Engineer: This site on Probable head completion protein 1 mixes nonpolar strand residues with lysines and polar groups. How does an antibody cover the oily parts without stranding the rest away from water?

The target sequence is: MIFSQVTLQVEKTVKKKNGAEDNVIKPITLPAVKQRISQSRLDEFSMIGLGKNVRYELNGIGEMEDLIFNYFLDEKGETFKRTTWERNPKNNKMILEGLVSNGI

The starting Fv is: VH: EVQLVESGAEVKKPGSSVKVSCKASGDSIDDYAFSWVRQAPGQGLEWMGGILPIFDLKNYAQKFQGRVTITADESTSTAYMELSSLRSEDTAVYYCARGPDIEKQILKPKFYLDVWGQGTTVTVSS VL: QSALTQPASVSGSLGQSVTISCTGSSSVIGRYSSVSWYQQHPGKAPNLMIYDSNRASGVSNRFSGSKSGNTASLTISGLQAEDEADYYCSSARFPLTYVFGGGTKLTVL

Computed backbone of the complex, before any changes:
Amino acid sequence: MIFSQVTLQVEKTVKKKNGAEDNVIKPITLPAVKQRISQSRLDEFSMIGLGKNVRYELNGIGEMEDLIFNYFLDEKGETFKRTTWERNPKNNKMILEGLVSNGI
Amino acid sequence: EVQLVESGAEVKKPGSSVKVSCKASGDSIDDYAFSWVRQAPGQGLEWMGGILPIFDLKNYAQKFQGRVTITADESTSTAYMELSSLRSEDTAVYYCARGPDIEKQILKPKFYLDVWGQGTTVTVSS
Amino acid sequence: QSALTQPASVSGSLGQSVTISCTGSSSVIGRYSSVSWYQQHPGKAPNLMIYDSNRASGVSNRFSGSKSGNTASLTISGLQAEDEADYYCSSARFPLTYVFGGGTKLTVL
Repeated sequence: MIFSQVTLQVEKTVKKKNGAEDNVIKPITLPAVKQRISQSRLDEFSMIGLGKNVRYELNGIGEMEDLIFNYFLDEKGETFKRTTWERNPKNNKMILEGLVSNGI
Repeated sequence: EVQLVESGAEVKKPGSSVKVSCKASGDSIDDYAFSWVRQAPGQGLEWMGGILPIFDLKNYAQKFQGRVTITADESTSTAYMELSSLRSEDTAVYYCARGPDIEKQILKPKFYLDVWGQGTTVTVSS
Repeated sequence: QSALTQPASVSGSLGQSVTISCTGSSSVIGRYSSVSWYQQHPGKAPNLMIYDSNRASGVSNRFSGSKSGNTASLTISGLQAEDEADYYCSSARFPLTYVFGGGTKLTVL
């Protein structure tokens, strides 16, 4: 079991005091367990040219699946583009997957 | 300077509910996590639950799951804690407390409760 | 029982130093957890003193915090009568989950 952290770059619309709306990034750091990706899945990504990817499991609280974000940071601050954010109905945990964002 | 002002003392009968308010003066509550911590007479501090209003995320200690409801009203900068099915063991002082601004918490966040309300005494007796 | 263990009481003489320990399992105090310390005088709300190794605003440099393994420590040097209070440690890895120790009564002799 590899205990880690992720920081979700949650996208929010907030209302300013003058009534205007603003689109902002609100970060939240969450505990996560880093998961292994099977060798066959890694081989599949390599064959189609996809780069480094990661998978995490998080404890689900509230309506976490309703958080909207396109990017997250790993425990070292590396940026990943989110590919999966869903609740596992069997154990009520969140599944987070992403690919490294710094390709080009 | 932010202050947390809680509602007044309450005397309740077993089986009833209590709702305690916590008004934050000064700043918006959106980017802060708010917690409720209680203390029975002669006892230690016990975390009950909290809310992060910007995300509408709530979490409760397992002991209180099913009896506690925590909400926030961003327009009035007020957090609420409601505890149902009261028992004599629920006699305590109920504190609200605020953590740091989450927007400033990246990579190595710090978690602490730096602003506390004055406490609300709830007495449960028949 | 609390998931964080503190001694029930400690004592020290005026001008001396004392250390209060706070121990938990690796799931409670460990990597990625923040430990904070609170002072509470009788009839008053708790007051944040230390978070990890940092002093809260306005807190005397006589107070310091440290962590080694699964044990956090609060050290108070140059004890003064006003330091006589209850002290609580708390641990969190997430802004919506806190665990408190059982508290330690500090007596200044």

Analyst: Numbering sequentially along each chain, heavy-chain Phe55 and light-chain Phe94 begin on largely nonpolar patches, while heavy-chain Asp31 and Glu103 form salt bridges with target Lys26. All structures and effects here are computed, with no experimental confirmation. Each step is compared with the incumbent, the best design so far.

Engineer: What happens to affinity with heavy-chain Lys58Ala, Asn59Phe and Gln105Ala?

Analyst: Predicted affinity falls sharply. Heavy-chain Asn59 originally rests against target Ile61, while Lys58 and Gln105 of that chain only graze the target. A phenyl ring might crowd the site, but the variant cannot be placed reliably, so its contacts are unknown.

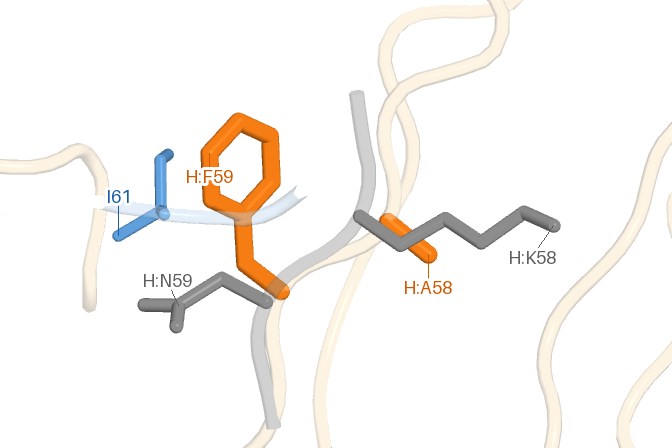
Heavy-chain Asn59Phe and Lys58Ala are overlaid on the incumbent's pose near target Ile61, with old side chains gray, new ones orange and target residues blue. Only one of the repeated predictions is pictured each time, with dashes for its possible hydrogen bonds; the discussion ignores those that don't recur across predictions.

Engineer: Do heavy-chain Phe55Glu, Asn59Trp and Glu103Trp weaken or strengthen the association?

Analyst: They greatly weaken the predicted association, leaving no dependable pose. The substitutions remove a ring lying against target Val10, Lys12, Lys26, Ile28 and Leu67, add bulk beside target Ile61, and remove an acid paired with target Lys26. Any of these could contribute.

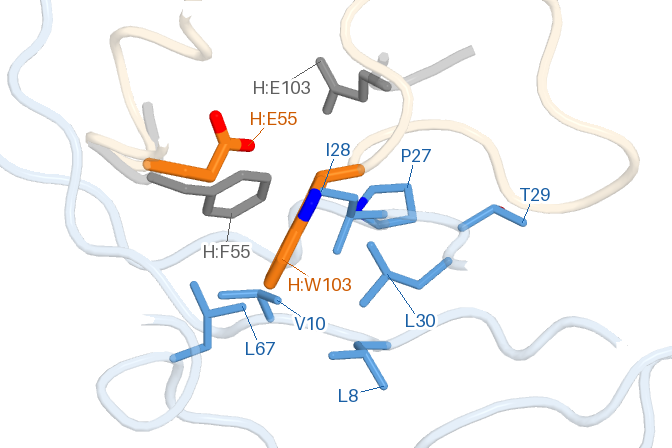
Heavy-chain Phe55Glu and Glu103Trp are overlaid on the incumbent's pose near target Val10, Ile28 and Leu67.

Engineer: With heavy-chain Ile54Tyr and Phe55Arg plus light-chain Arg93Val, would binding get stronger?

Analyst: No, it is predicted to weaken greatly. Heavy-chain Ile54 starts against target Lys12, with a backbone hydrogen bond, whereas light-chain Arg93 hardly reaches the target. The new geometry is uncertain, though arginine plausibly suits a nonpolar patch bordered by lysines poorly.

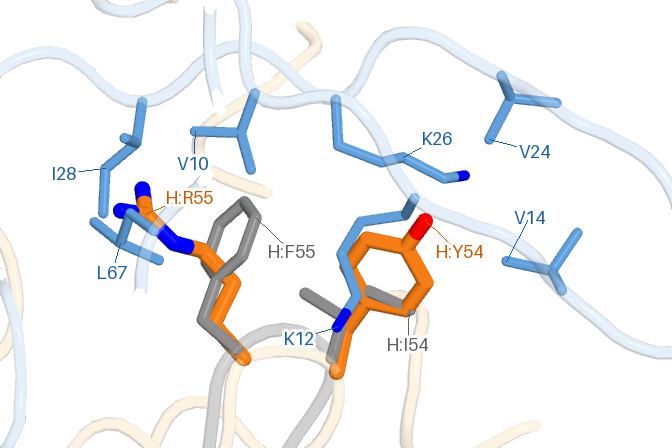
Heavy-chain Phe55Arg and Ile54Tyr are overlaid on the incumbent's pose near target Lys12, Lys26 and Ile28.

Engineer: How does affinity respond to heavy-chain Glu103Asp with light-chain Tyr32Phe and Phe94Ile?

Analyst: Predicted affinity holds about steady, so the incumbent stays. The shorter acid still pairs with target Lys26. Light-chain Phe32 keeps target Ser4 and Gln5 and adds Phe3 and Glu75, while light-chain Ile94 keeps target Leu30 and Pro31 but loses Ile28 and Ile61. The effects may be small or may cancel.

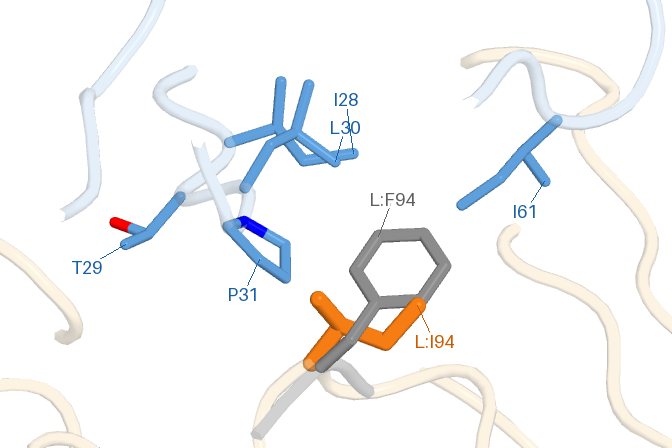
Light-chain Phe94Ile is shown with target Ile28, Leu30, Pro31 and Ile61.

Engineer: Is the association weaker or stronger with heavy-chain Ile54Thr, Leu57Pro and Leu107Trp?

Analyst: Much weaker, as modelled. The original residues meet target Lys12, Met64 and Gly77, respectively. Proline could distort its loop and tryptophan could be too bulky, but without a trustworthy pose these are guesses.

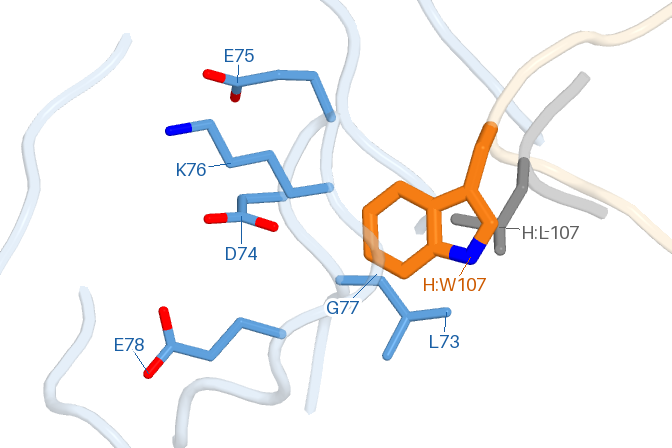
Heavy-chain Leu107Trp is overlaid on the incumbent's pose near target Glu75, Lys76 and Gly77.

Engineer: Would heavy-chain Ile54Ala, Asn59Asp and Pro109Ala tighten binding?

Analyst: No, predicted binding is far weaker. The alanines trim side chains that lay against target Lys12 and Thr29, and aspartate brings charge beside target Ile61. Lost nonpolar contact may matter, although the new arrangement is unresolved.

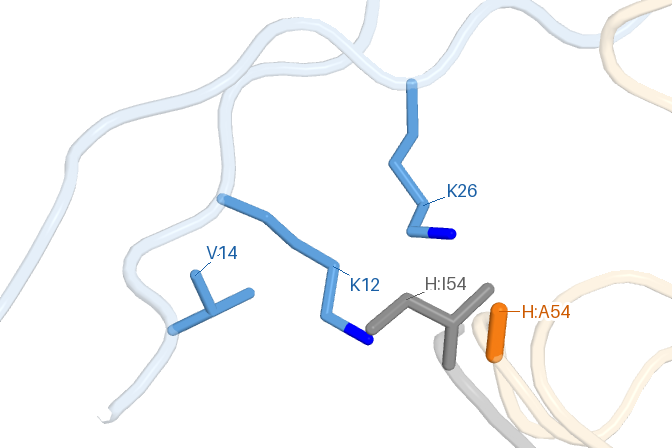
Heavy-chain Ile54Ala is shown with target Lys12, Val14 and Lys26.

Engineer: What do heavy-chain Leu57Arg and Leu107Arg with light-chain Tyr32Leu do to affinity?

Analyst: Computed affinity drops steeply. Leucines touching target Met64 and Gly77 become charged, and the ring beside target Ser4 and Gln5 disappears. Arginine is costly to bury, but no reliable pose shows whether that happens here.

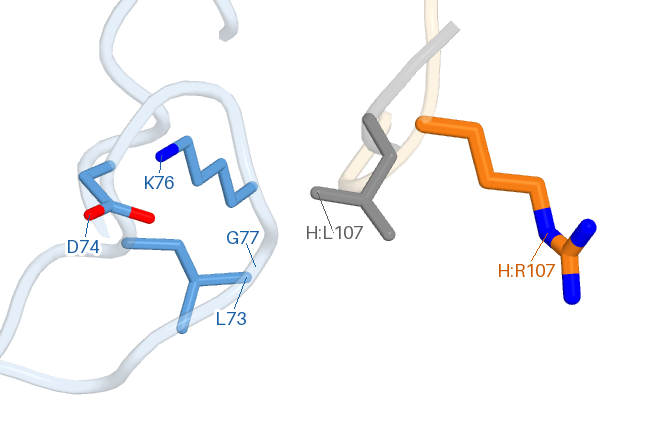
Heavy-chain Leu107Arg is overlaid on the incumbent's pose near target Asp74, Lys76 and Gly77.

Engineer: Does heavy-chain Pro109Lys with light-chain Arg93Ile and Phe94Asp weaken or strengthen the association?

Analyst: It weakens it in the prediction. Heavy-chain Pro109 had touched target Thr29, and light-chain Phe94 had covered target Ile28, Leu30, Pro31 and Ile61. Every substitution alters charge and the new contacts are uncertain, so none can be singled out.

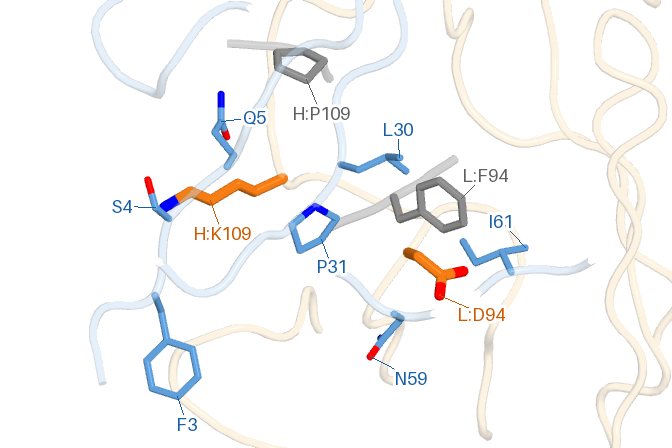
Light-chain Phe94Asp and heavy-chain Pro109Lys are shown with target Gln5, Leu30, Pro31 and Ile61.

Engineer: If the binder carried heavy-chain Ile54Arg, Phe55Leu and Glu103Trp, would it bind more strongly?

Analyst: No, it is expected to bind much more weakly, and its placement is unclear. Leucine stays nonpolar but offers less surface than phenylalanine. Adding arginine near target Lys12 while removing an acid from beside target Lys26 could also be electrostatically unfavorable.

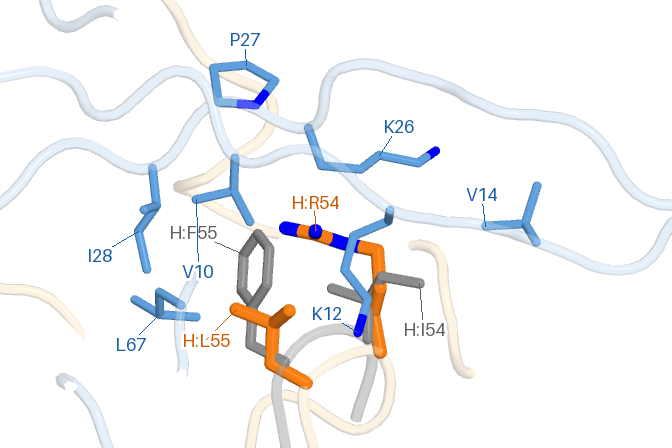
Heavy-chain Phe55Leu and Ile54Arg are overlaid on the incumbent's pose near target Val10, Lys12 and Lys26.

Engineer: What happens to affinity with heavy-chain Phe55Asp alone?

Analyst: Predicted affinity falls sharply, and no settled pose emerges. An acid might seem suited to target Lys12 and Lys26, but the ring also covered target Val10, Ile28 and Leu67. I infer that broad nonpolar coverage matters more here than complementary charge.

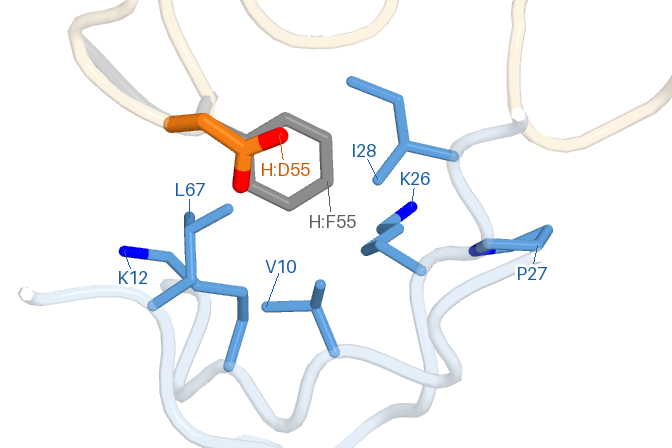
Heavy-chain Phe55Asp is overlaid on the incumbent's pose near target Val10, Ile28 and Leu67.

Engineer: Do heavy-chain Phe55Lys and Asn59Ile with light-chain Arg93Glu loosen or tighten the association?

Analyst: They loosen the modelled association greatly. The new contacts cannot be assigned, but replacing the ring with a positive charge beside target Lys12 and Lys26 is a likely burden. The other substitutions may contribute too.

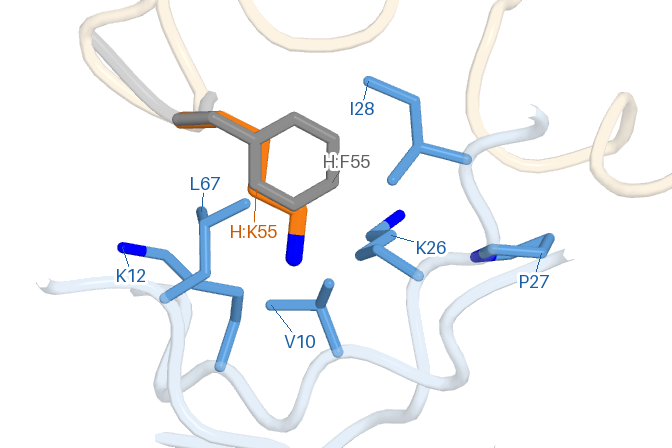
Heavy-chain Phe55Lys is overlaid on the incumbent's pose near target Lys12, Lys26 and Ile28.

Engineer: Would binding strengthen with heavy-chain Leu57Phe and Leu107Tyr plus light-chain Leu96Ile?

Analyst: No, computed binding weakens greatly. Rings replace the leucines against target Met64 and Gly77, while light-chain Leu96 had no consistent partner. Crowding is possible, but the pose is too uncertain to explain the loss.

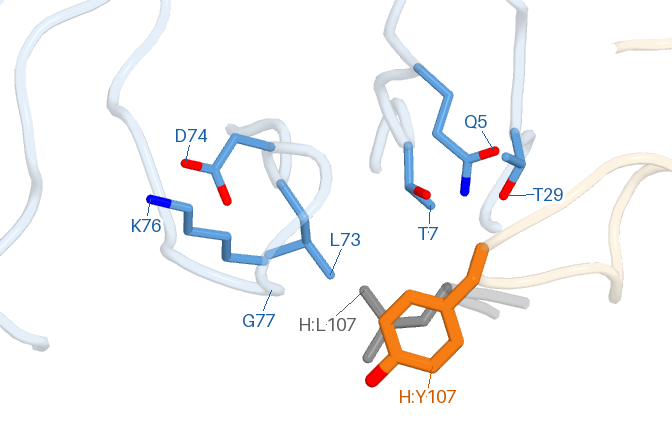
Heavy-chain Leu107Tyr is shown with target Gln5, Leu73 and Gly77.

Engineer: How does affinity respond to light-chain Phe94Asp alone?

Analyst: Predicted affinity rises, and this becomes the incumbent. Aspartate keeps target Ile61 but gives up Ile28, Leu30 and Pro31. Meanwhile light-chain Tyr32 gains target Phe3, light-chain Leu96 gains target Ile61, and heavy-chain Leu107 leaves target Gly77. Removing the ring may let the loops settle differently. The earlier combination containing this substitution evidently masked its benefit.

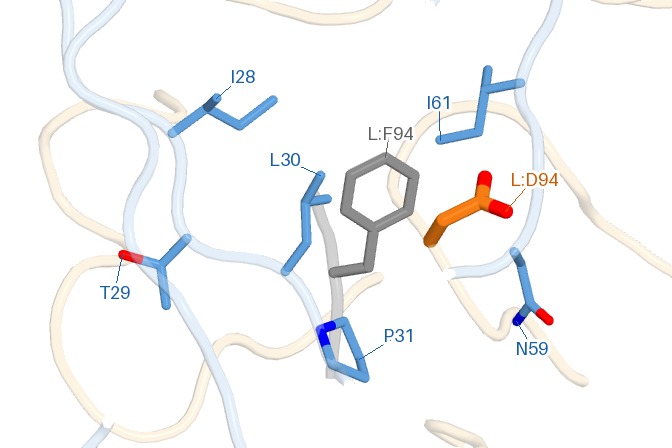
Light-chain Phe94Asp is shown with target Leu30, Pro31, Asn59 and Ile61.

Engineer: Do heavy-chain Gly99Gln and Ile106Pro with light-chain Arg93Val weaken or strengthen the association?

Analyst: They weaken the predicted association. In the incumbent, heavy-chain Ile106 makes a backbone hydrogen bond to target Gln5, which proline loses. Heavy-chain Gln99 finds no lasting partner, and light-chain Val93, like the arginine, only skims target Pro31 and Asn59. The lost bond may contribute, as might replacing a flexible glycine.

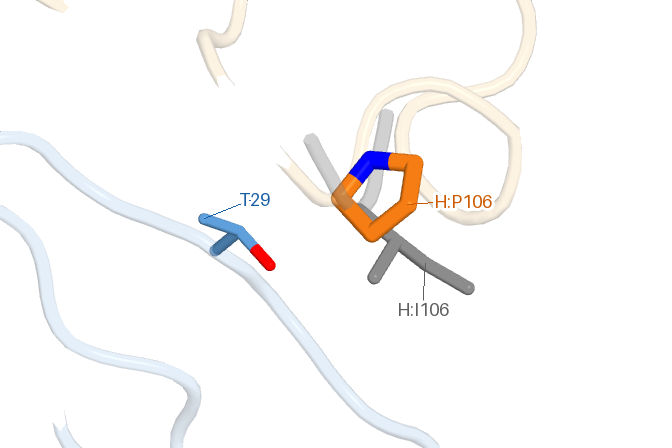
Heavy-chain Ile106Pro is shown with target Thr29.

Engineer: Would heavy-chain Ile106Pro with light-chain Arg31Gly and Arg93Pro make binding stronger?

Analyst: Yes, predicted binding strengthens, and all three carry forward. The same bond to target Gln5 is lost, and light-chain Gly31 retains little of the arginine's contact with target Phe3. However, light-chain Pro93 now rests against target Asn59, light-chain Asp94 hydrogen-bonds to that asparagine, and heavy-chain Pro109 reaches target Pro31. The light-chain proline may shape its loop favorably, though its effect is not isolated.

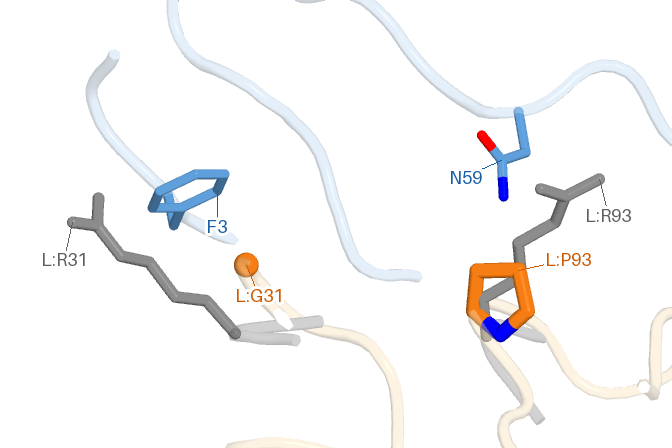
Light-chain Arg93Pro and Arg31Gly are shown with target Phe3 and Asn59.

Engineer: What happens to affinity with heavy-chain Pro106Ile, Leu107His and Lys108Tyr?

Analyst: Modelled affinity rises, making this the incumbent. Heavy-chain Ile106 restores its backbone bond to target Gln5, which the histidine only brushes. Tyrosine keeps the lysine's backbone bond to target Gln5 and adds contact with Ser4, while heavy-chain Pro109 gains target Leu30. The restored bond and added packing plausibly share the credit.

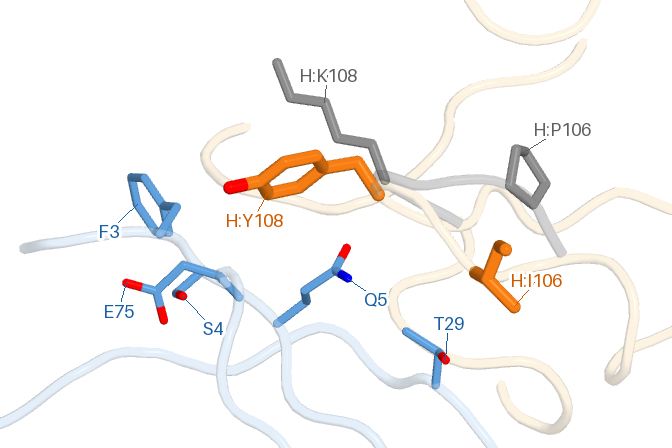
Heavy-chain Lys108Tyr and Pro106Ile are shown with target Ser4, Gln5 and Thr29.

Engineer: Does light-chain Pro95Met weaken or strengthen the association?

Analyst: Neither appreciably, by prediction, so proline stays. Methionine keeps target Leu30 and reaches Ile28, and heavy-chain Tyr108 settles against target Gln5. The cost of ordering a flexible side chain may offset the extra contact.

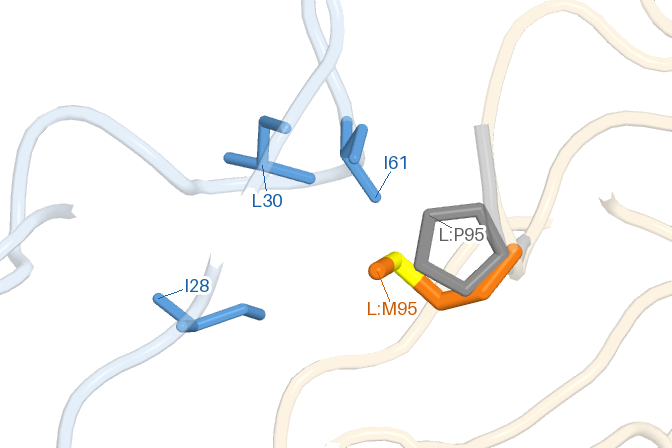
Light-chain Pro95Met is shown with target Ile28, Leu30 and Ile61.

Engineer: With heavy-chain Gln105Leu plus light-chain Pro95Leu and Leu96Met, would binding get stronger?

Analyst: No, it is predicted to weaken greatly. Light-chain Leu95 loses target Leu30 and only grazes Ile28, while the other substituted positions keep their partners. Farther away, heavy-chain Leu57 gains target Glu63, but heavy-chain Tyr108 loses target Ser4 and its bond to Gln5, and heavy-chain Pro109 loses target Thr29. This suggests a shift across the interface.

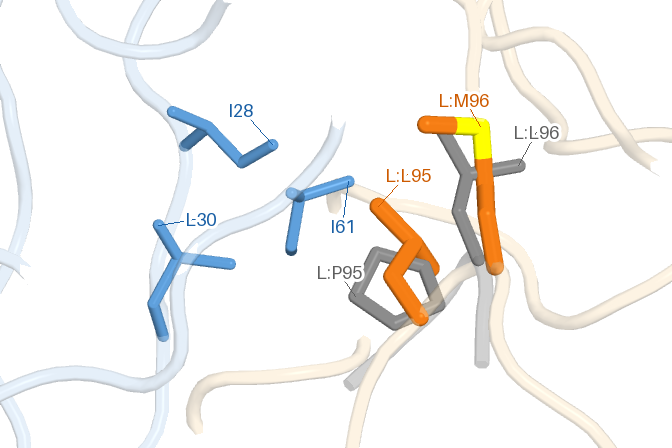
Light-chain Pro95Leu and Leu96Met are shown with target Ile28, Leu30 and Ile61.

Engineer: Which design is best overall?

Analyst: The one carrying heavy-chain Leu107His and Lys108Tyr with light-chain Arg31Gly, Arg93Pro and Phe94Asp. Its predicted binding is far better than the starting design's, and its interface is modelled with confidence.

Its sequence is: VH: EVQLVESGAEVKKPGSSVKVSCKASGDSIDDYAFSWVRQAPGQGLEWMGGILPIFDLKNYAQKFQGRVTITADESTSTAYMELSSLRSEDTAVYYCARGPDIEKQIHYPKFYLDVWGQGTTVTVSS VL: QSALTQPASVSGSLGQSVTISCTGSSSVIGGYSSVSWYQQHPGKAPNLMIYDSNRASGVSNRFSGSKSGNTASLTISGLQAEDEADYYCSSAPDPLTYVFGGGTKLTVL

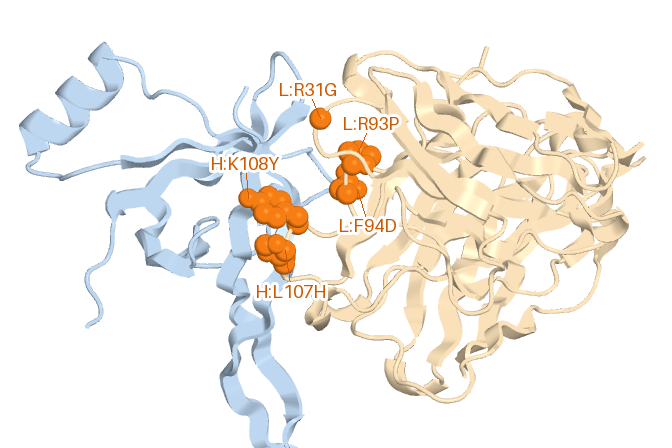
The whole complex shows the target in pale blue and the binder in pale orange, with side chains that differ from the start as orange spheres.

Engineer: What does this target want from a binder?

Analyst: The predictions favor a large nonpolar ring at heavy-chain position 55, covering target Val10, Ile28 and Leu67 beside the lysines. Nearby, heavy-chain Ile54, Leu57 and Asn59 supply aliphatic packing and hydrogen bonds, although they were only changed in combinations. Heavy-chain Ile106 and Tyr108 hold target Gln5 through backbone bonds, and heavy-chain Pro109 lies along target Thr29 to Pro31.

They also favor light-chain Tyr32 against target Phe3 and Pro31 to Val33, compact light-chain Pro93 and polar Asp94 at target Asn59, and nonpolar light-chain Pro95 and Leu96 at target Leu30 and Ile61. They argue against charge at heavy-chain position 55 and, less conclusively, against charge, proline or aromatic bulk at heavy-chain position 57. Extra nonpolar contact does not always help: trading phenylalanine for aspartate sharply lowers predicted affinity at heavy-chain position 55, yet raises it at light-chain position 94.